The site on large ribosomal subunit protein uL24 from Lactobacillus poses a problem of mixed chemistry. Its strands and loops are rich in lysine, yet they also carry acidic side chains and a short hydrophobic stretch, and an antibody Fv has to accommodate them all within one footprint. Every structure and outcome here is inferred from a prediction model rather than measured.

Target sequence: MFVKTGDKVKVIAGSEKGKEGTVLSVNVKENRVVVKGVNMIKKATKASASNANGGVVETEGSIHASNVKVIAKAESNKD

Starting Fv: VH: QITLKESGPTLVKPTQTLTLTCTFSGFSLTTEYTGVSWIRQPPGKALEWLASIDYDDDKEYNPSLKSRLTVTKDTSKNQVVLTMTNMDPVDTATYYCARQRGTTLNYWGQGTLVTVSS VL: DIQMTQSPSSLSTSVGDRVTITCRASQDVGKNVAWYQQKPGKAPKLLIYDASKLHSGVASRFSGSGSGTDFTFTISSLQPEDVATYFCQQTLQAPYTFGQGTKLEIK

The two are predicted to dock like this:
């Protein structure tokens, strides 16, 4: 898979086109990626020890890897 | 060695269009993750990123100025051209081009001062 | 747009002193911060990229740290040639905004 965790990407297609962010995770089997700040979705959470009130949490949903362009790899500043 | 140099008019009248050329050597816009950005700095003030173009012909523009900016490249000539329409005295600044690796500006031209005045 | 707020706006210290400049991003930028030095009448020069990585040829007295929203740039022992204005920049997403600068002088 041409995209790896830690790569900087730009979204080049779909509803999130034009957004940029760091890849948080990849799903090789599904050819999907999770990009920081991209495809924000709301999830309901139940009360827990770490979140006594519960509530709605925003987190990144996945997008198809074909919708991103790698703009920087972890080693991209090496000449 | 990597060098960049800005060229174009140093005096522009209000409403005119500014065209600046960045000529560079020591790198090519055929190299992956490589691009050129344009940045300006009014005298004594902060740097403002304007636009970029990369090896893949992907262009980015500062949204506050997008309607006024066009960036193009000629890879065979090692040149990038910035066009900025409807110049105003507040656009008086030193204009720089810089080599972009990923999103970091690692080599800069000397800059050219553009004065917008009647 | 991500705003970069730099502090202090100016400072004056002595040769040999430790200098600390901070930069705060208006939202999480991870480690996507660069630091530049600009001497009077000259173009900026890249010192630090990815928050903490030293650009090639930059003296080891310069360093950076931070992640998320809070970033620090340090000169471990100020030298006379370090008189300049220093800028941070977020490098995560366009527009790649700069801090307003910190003017550094020697007493």
């Amino acid at each position: 898979m041409f995209v790896k965790t830690g790569d900087k990407v730009k979204v080049i297609a779909g509803s999130e086109k034009g957004k940029e962010g760091t890849v948080l995770s990849v799903n090789v089997k599904e050819n999907r990626v999770v990009v920081k700040g991209v495809n924000m979705i709301k999830k309901a959470t139940k009360a827990s020890a770490s979140n006594a009130n519960g509530g709605v949490v925003e987190t990144e949903g996945s997008i198809h890897a074909s919708n991103v362009k790698v703009i920087a790899k972890a080693e991209s500043n090496k000449d | 060695q990597i060098t960049l140099k800005e060229s174009g008019p140093t005096l522009v009248k209000p409403t005119q269009t500014l065209t600046l050329t960045c000529t560079f050597s020591g790198f090519s816009l055929t190299t992956e993750y490589t691009g050129v950005s344009w940045i300006r700095q009014p005298p004594g003030k902060a740097l403002e990123w304007l636009a970029s173009i990369d090896y893949d012909d992907d262009k980015e523009y500062n949204p506050s100025l997008k309607s006024r900016l066009t960036v193009t490249k000629d890879t065979s000539k090692n040149q990038v051209v910035l066009t900025m329409t409807n110049m105003d005295p507040v656009d008086t600044a030193t204009y720089y081009c810089a080599r972009q690796r990923g999103t970091t500006l690692n080599y800069w031209g000397q800059g050219t001062l553009v004065t917008v005045s009647s | 747009d991500i705003q970069m707020t730099q502090s202090p706006s100016s400072l004056s210290t002595s040769v040999g002193d430790r200098v600390t400049i901070t930069c705060r991003a208006s939202q999480d930028v991870g480690k996507n911060v660069a630091w530049y030095q600009q001497k009077p009448g000259k173009a900026p020069k890249l010192l630090i990229y990815d928050a903490s990585k030293l650009h090639s040829g930059v003296a080891s007295r310069f360093s950076g740290s931070g992640s998320g929203t809070d970033f620090t740039f340090t000169i471990s022992s100020l030298q006379p040639e370090d008189v300049a204005t220093y800028f941070c920049q977020q490098t995560l997403q366009a527009p790649y905004t700069f801090g307003q600068g910190t003017k550094l002088e020697i007493k």

Residues are numbered sequentially along each chain, without an antibody numbering scheme. Each variant is built on the current lead, the best design so far, and compared with it.

## Heavy-chain Glu60Arg

The predicted grip of the Glu60Arg variant on the target tightens. In CDR-H2, glutamate forms a salt bridge with target Lys10 but sits near the like-charged target Glu20. Arginine reverses this, pairing with Glu20 while lying close to Lys10, and also rests against target Ile71. Either residue has a repulsive neighbour, so the new pairing, perhaps helped by the packing, seems the better compromise. This becomes the current lead.

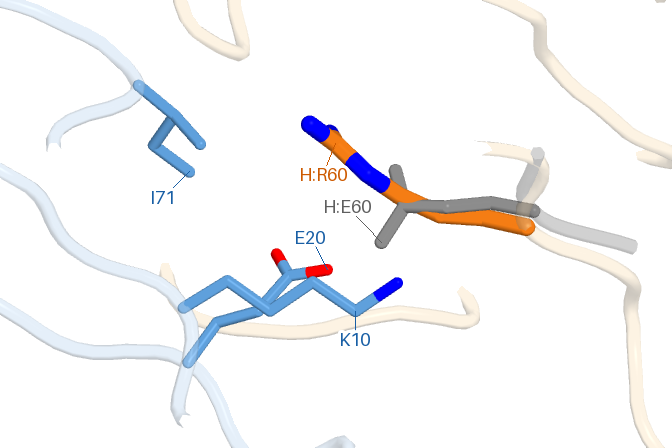
Heavy-chain Glu60Arg, with the old side chain in gray, the new one in orange, and target Lys10, Glu20 and Ile71 in blue. Each close-up shows one of several predicted models, with close polar atoms joined by dashes; a bond that most other predictions lack is treated as absent in the text.

## Heavy-chain Tyr33Ile

Our model estimates that Tyr33Ile diminishes binding. This CDR-H1 tyrosine lies against target Val70, Ile71 and Lys73, and with isoleucine the complex cannot be placed reliably. A shorter, branched side chain probably cannot cover that surface as a broad ring does, despite being hydrophobic. Tyrosine stays.

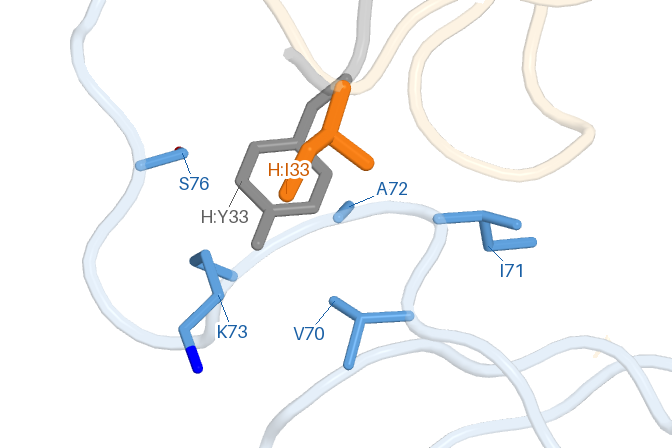
Heavy-chain Tyr33Ile beside target Val70, Ile71, Ala72 and Lys73.

## Light-chain Thr91Arg

Carrying Thr91Arg, the Fv is predicted to be a weaker binder than the current lead. The CDR-L3 threonine only grazes target Lys8, and the arginine variant yields no trustworthy binding geometry. Added bulk and positive charge beside a lysine are plausible causes. The swap is dropped.

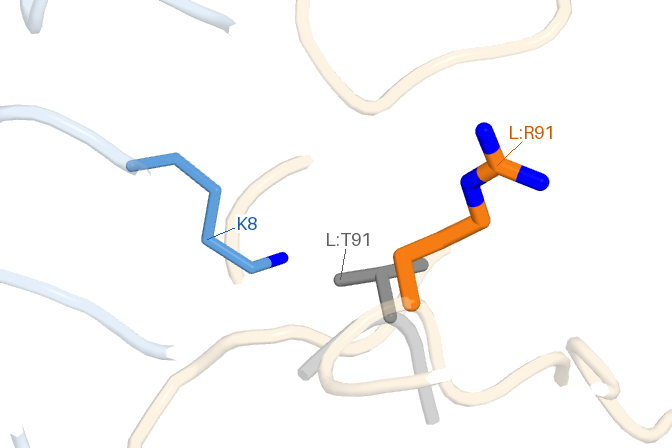
Light-chain Thr91Arg near target Lys8.

## Light-chain Ala94Leu

Incorporating Ala94Leu is not expected to alter affinity appreciably. Either residue at this CDR-L3 position just brushes target Glu20, and neighbouring light-chain Gln93 loses its packing against that glutamate. The larger hydrocarbon apparently finds nothing useful to bury, so the current lead keeps alanine.

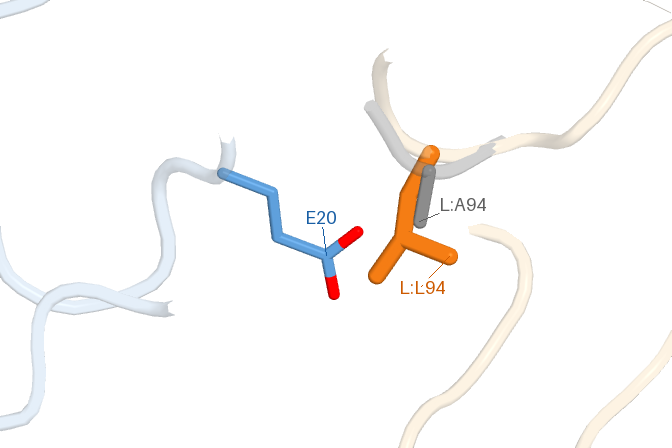
Light-chain Ala94Leu next to target Glu20.

## Heavy-chain Thr104Ser

In this model, Thr104Ser appears to leave the Fv no better or worse at binding the target. Both side chains make only glancing contact from CDR-H3 with target Asn77, which suggests that threonine's extra methyl group contributes little. The current lead is unchanged.

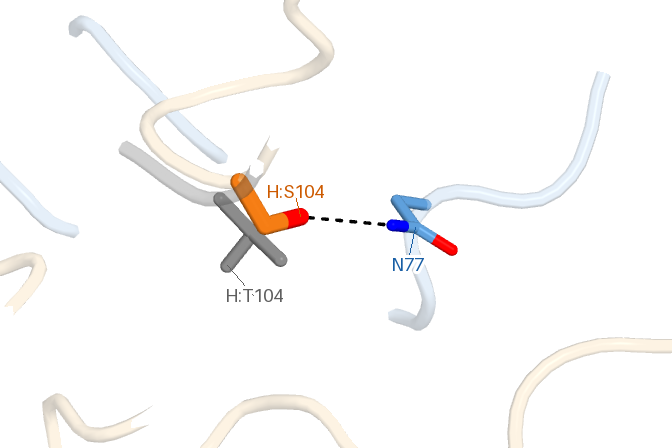
Heavy-chain Thr104Ser with target Asn77.

## Heavy-chain Asp58Thr

With Asp58Thr, the computed hold on the target is neither tighter nor looser. The CDR-H2 aspartate forms salt bridges with target Lys10 and Lys69. Threonine gives these up but still leans on Lys10 and hydrogen-bonds to Lys69, while light-chain Tyr49 gains a hydrogen bond to the backbone of target Asn77. These neutral contacts may compensate for the lost charge. Aspartate is retained.

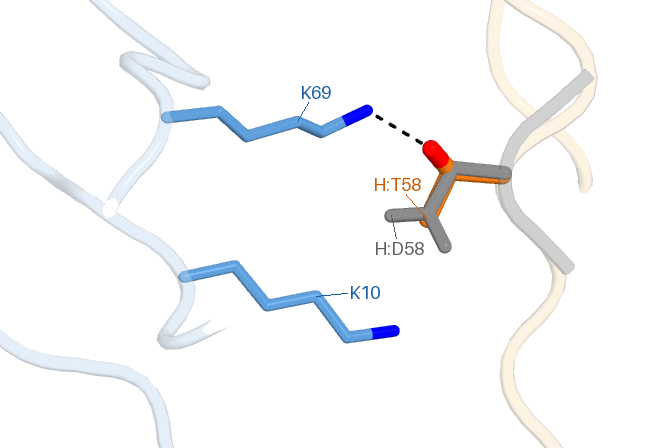
Heavy-chain Asp58Thr alongside target Lys10 and Lys69.

## Light-chain Asn32Tyr

The modelled grip of the Asn32Tyr variant tightens greatly. In CDR-L1, asparagine hydrogen-bonds to target Lys8 and Thr22. Tyrosine keeps a bond to Thr22 and packs against Lys8, whose long hydrocarbon stem is a good partner for an aromatic ring.

CDR-L3 also gains hydrogen bonds: the backbone of light-chain Leu92 now engages target Lys8, and light-chain Gln93 reaches the backbone of target Gly18 and Glu20. The benefit may therefore come both from the ring and from better seating of the adjacent loop. The swap joins heavy-chain Arg60 in the current lead.

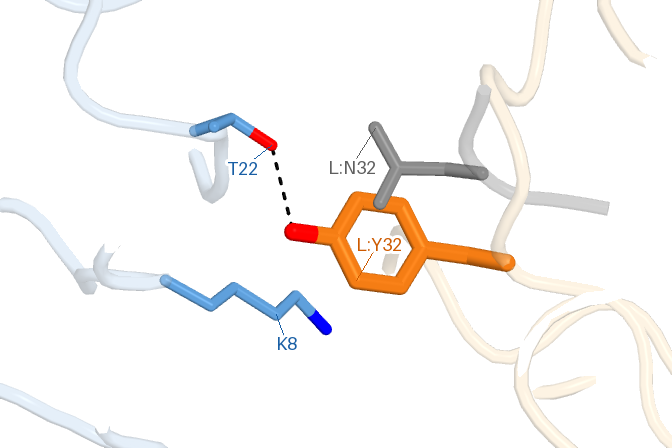
Light-chain Asn32Tyr beside target Lys8 and Thr22.

## Heavy-chain Asp54Glu

Our model estimates that Asp54Glu sharply diminishes binding. Aspartate in CDR-H2 makes a salt bridge with target Lys69, whereas glutamate leaves the docking uncertain. Since the charge is the same, the likely issue is reach: an extra methylene may misplace the carboxylate where heavy-chain Tyr55 and Asp56 also gather around that lysine. Aspartate stays.

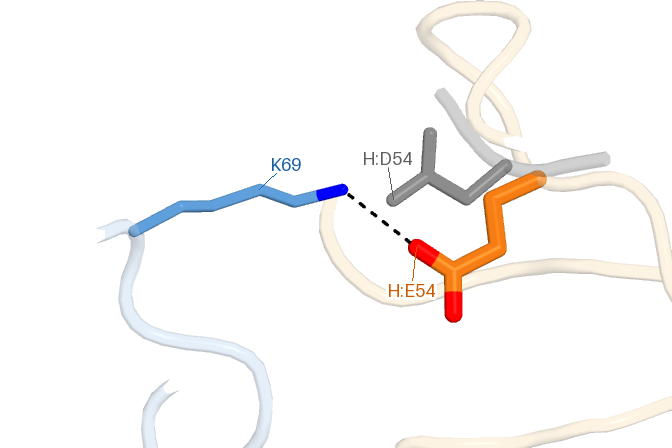
Heavy-chain Asp54Glu near target Lys69.

## Heavy-chain Gly102Val

Carrying Gly102Val, the Fv is predicted to bind far more weakly than the current lead. This CDR-H3 glycine skims target Ile71 and Ala72. Valine might seem suited to those hydrophobic neighbours, but no dependable complex emerges. There may be no room for its side chain, or the loop may need backbone angles that favor glycine. The swap is discarded.

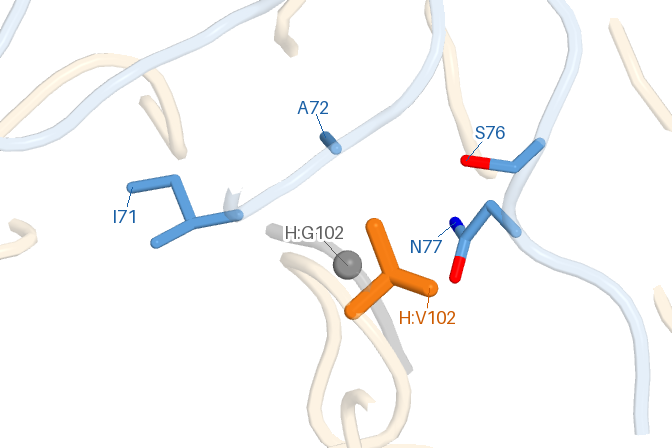
Heavy-chain Gly102Val with target Ile71, Ala72, Ser76 and Asn77.

## Light-chain Leu92Arg

Incorporating Leu92Arg is expected to reduce affinity severely. The CDR-L3 leucine hydrogen-bonds to target Lys8 through its backbone. Arginine could in principle do the same, yet the model cannot settle on a bound arrangement. Its long cationic side chain may be repelled by nearby target lysines or may disturb the loop. Leucine remains.

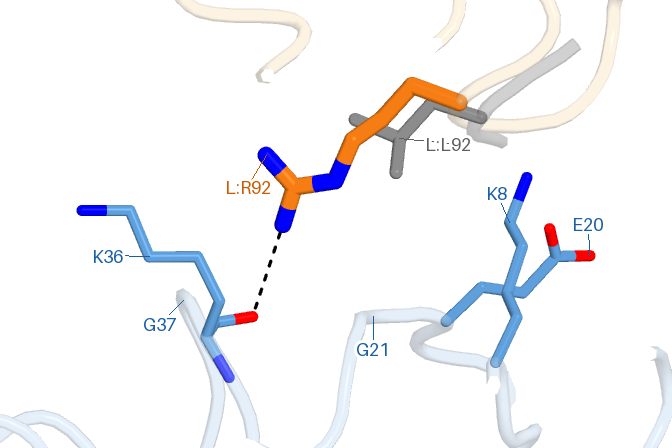
Light-chain Leu92Arg among target Lys8, Glu20, Gly21 and Lys36.

## Heavy-chain Gly102Arg

In this model, Gly102Arg appears to leave the Fv much worse at binding. Glycine's faint contact with target Ile71 and Ala72 again gives way to an unreliable structure. Valine and arginine differ widely in chemistry, so their shared result points toward a limit on space or CDR-H3 conformation. Glycine is kept.

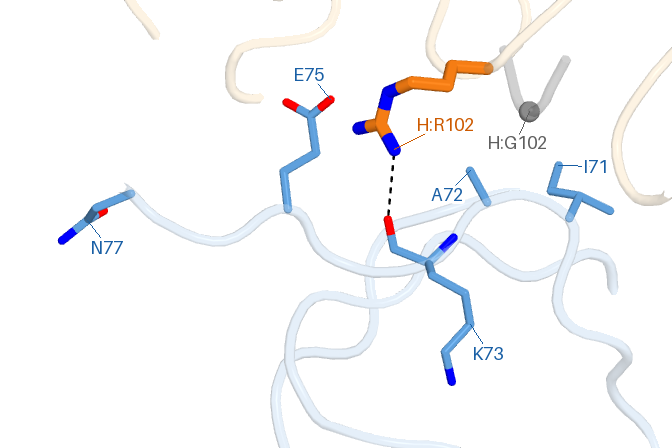
Heavy-chain Gly102Arg near target Ile71, Ala72, Lys73 and Glu75.

## Light-chain Gly30Asp

The swap is Gly30Asp, and the computed hold on the target is tighter. Glycine at this CDR-L1 position has no persistent target contact, while aspartate hydrogen-bonds to target Thr22. Framework residue light-chain Tyr49 also picks up a bond to the backbone of target Asn77. The added polar contacts probably help, and a negative charge should suit this lysine-rich surface, although no new salt bridge appears. The swap is carried forward.

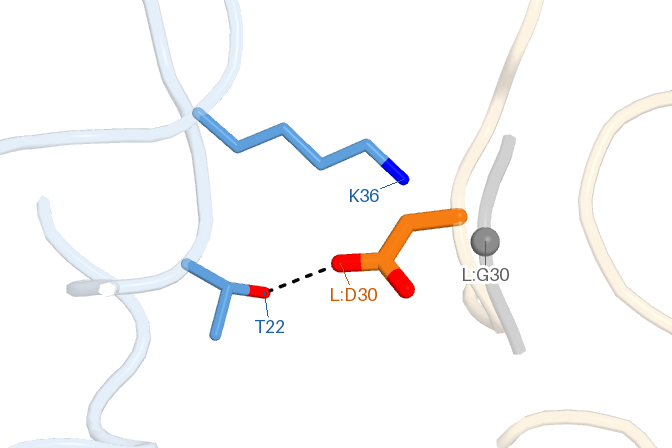
Light-chain Gly30Asp beside target Thr22 and Lys36.

## Light-chain Thr91Gly

The predicted grip of the Thr91Gly variant neither tightens nor loosens. In the current lead, this CDR-L3 residue hydrogen-bonds to target Lys8 through its backbone, and glycine preserves that bond. The threonine side chain thus looks dispensable, suggesting that arginine's earlier penalty comes from what it adds. The current lead keeps threonine.

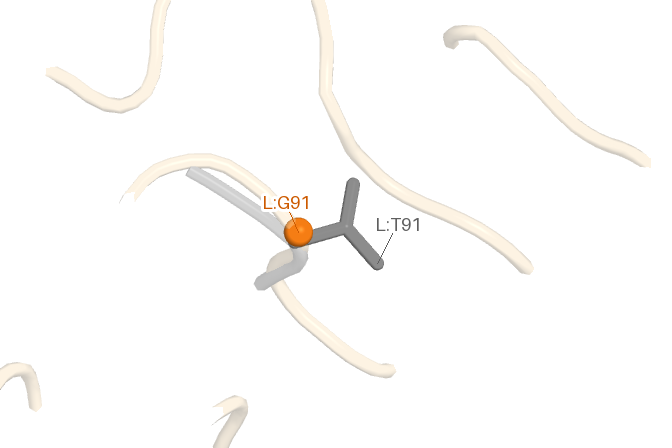
Light-chain Thr91Gly, with no target residue close enough to be drawn.

## Light-chain Asp30Glu

Our model estimates that Asp30Glu leaves binding essentially unchanged. Glutamate keeps aspartate's hydrogen bond to target Thr22, adds one to that residue's backbone and lies against target Lys36. The extra contacts bring no clear gain, possibly because a more flexible side chain costs more to order. Aspartate stays in CDR-L1.

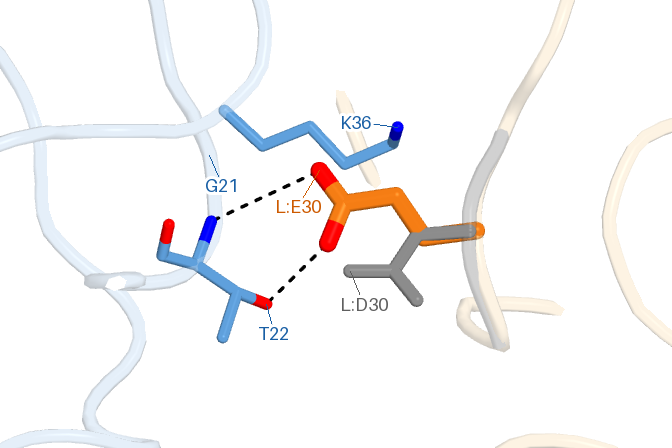
Light-chain Asp30Glu with target Gly21, Thr22 and Lys36.

## Light-chain Asp50Ile

Carrying Asp50Ile, the Fv is predicted to bind about as well as the current lead. The CDR-L2 aspartate hydrogen-bonds to target Asn77, while isoleucine makes no lasting contact. That bond seems to be worth little, as is common when water can substitute for a polar partner. The swap is not adopted.

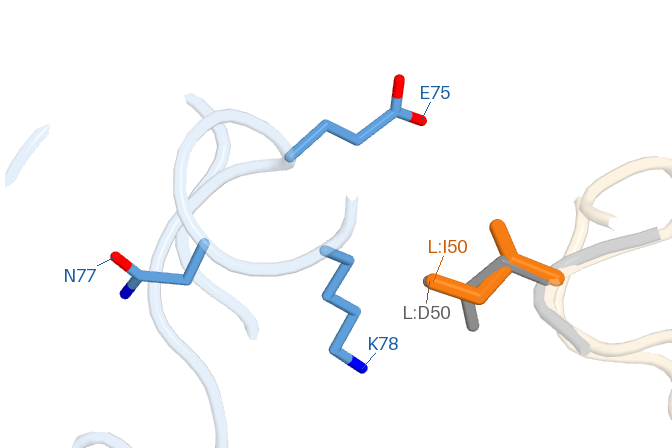
Light-chain Asp50Ile near target Glu75, Asn77 and Lys78.

## Heavy-chain Asp54Tyr

Incorporating Asp54Tyr is expected to reduce affinity. The CDR-H2 salt bridge to target Lys69 disappears, and tyrosine finds no stable partner. Heavy-chain Tyr55 also loses its packing against that lysine, and light-chain Tyr49 loses its bond to the backbone of target Asn77. Together with the glutamate result, this suggests that the position needs both negative charge and short reach. Aspartate is retained.

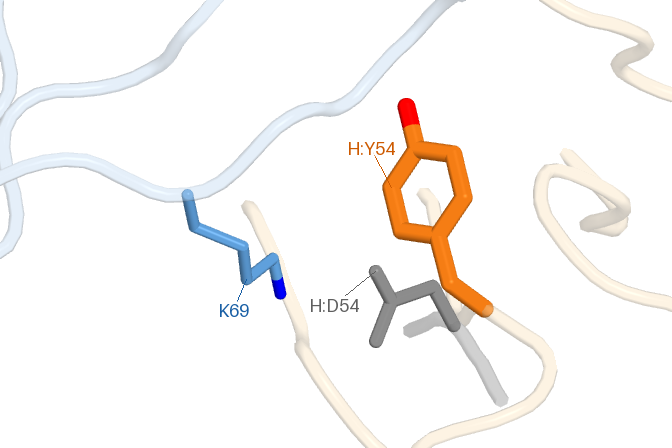
Heavy-chain Asp54Tyr beside target Lys69.

## What the predictions favor

The best design of the series combines heavy-chain Glu60Arg with light-chain Gly30Asp/Asn32Tyr and is predicted to bind far better than the starting Fv, with a confidently modelled interface.

Final Fv: VH: QITLKESGPTLVKPTQTLTLTCTFSGFSLTTEYTGVSWIRQPPGKALEWLASIDYDDDKRYNPSLKSRLTVTKDTSKNQVVLTMTNMDPVDTATYYCARQRGTTLNYWGQGTLVTVSS VL: DIQMTQSPSSLSTSVGDRVTITCRASQDVDKYVAWYQQKPGKAPKLLIYDASKLHSGVASRFSGSGSGTDFTFTISSLQPEDVATYFCQQTLQAPYTFGQGTKLEIK

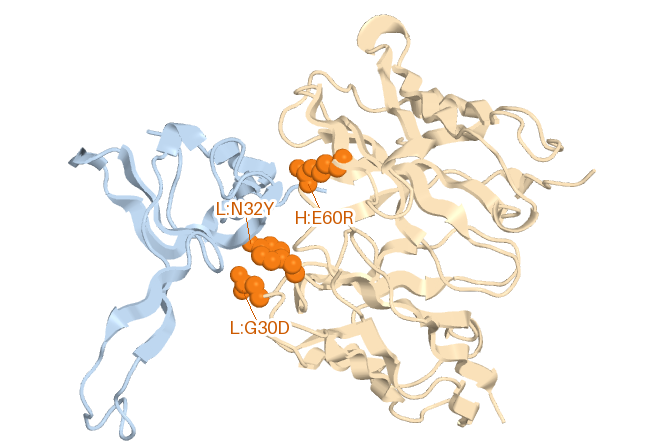
The final complex, with the target in pale blue, the binder in pale orange and the side chains that differ from the start as orange spheres.

On the heavy-chain side, the predictions favor a short acid at position 54, which joins Tyr55 and Asp56 around target Lys69. They also favor the ring of heavy-chain Tyr33 over target Val70, Ile71 and Lys73, and heavy-chain Arg60 opposite target Glu20. Positive charge can suit this basic target where it has an acidic partner.

On the light-chain side, they favor Tyr32 against target Lys8 and Thr22, the swap with the largest gain, and either aspartate or glutamate at position 30 to reach target Thr22. Much of CDR-L3's contact runs through backbone hydrogen bonds, so its shape probably matters. Heavy-chain positions 58 and 104 and light-chain positions 50 and 94 tolerate the swaps tried.

The predictions argue against arginine at light-chain 91 or 92 near target Lys8, isoleucine in place of heavy-chain Tyr33, added bulk at heavy-chain Gly102, and a longer side chain at heavy-chain 54, even one that keeps the charge.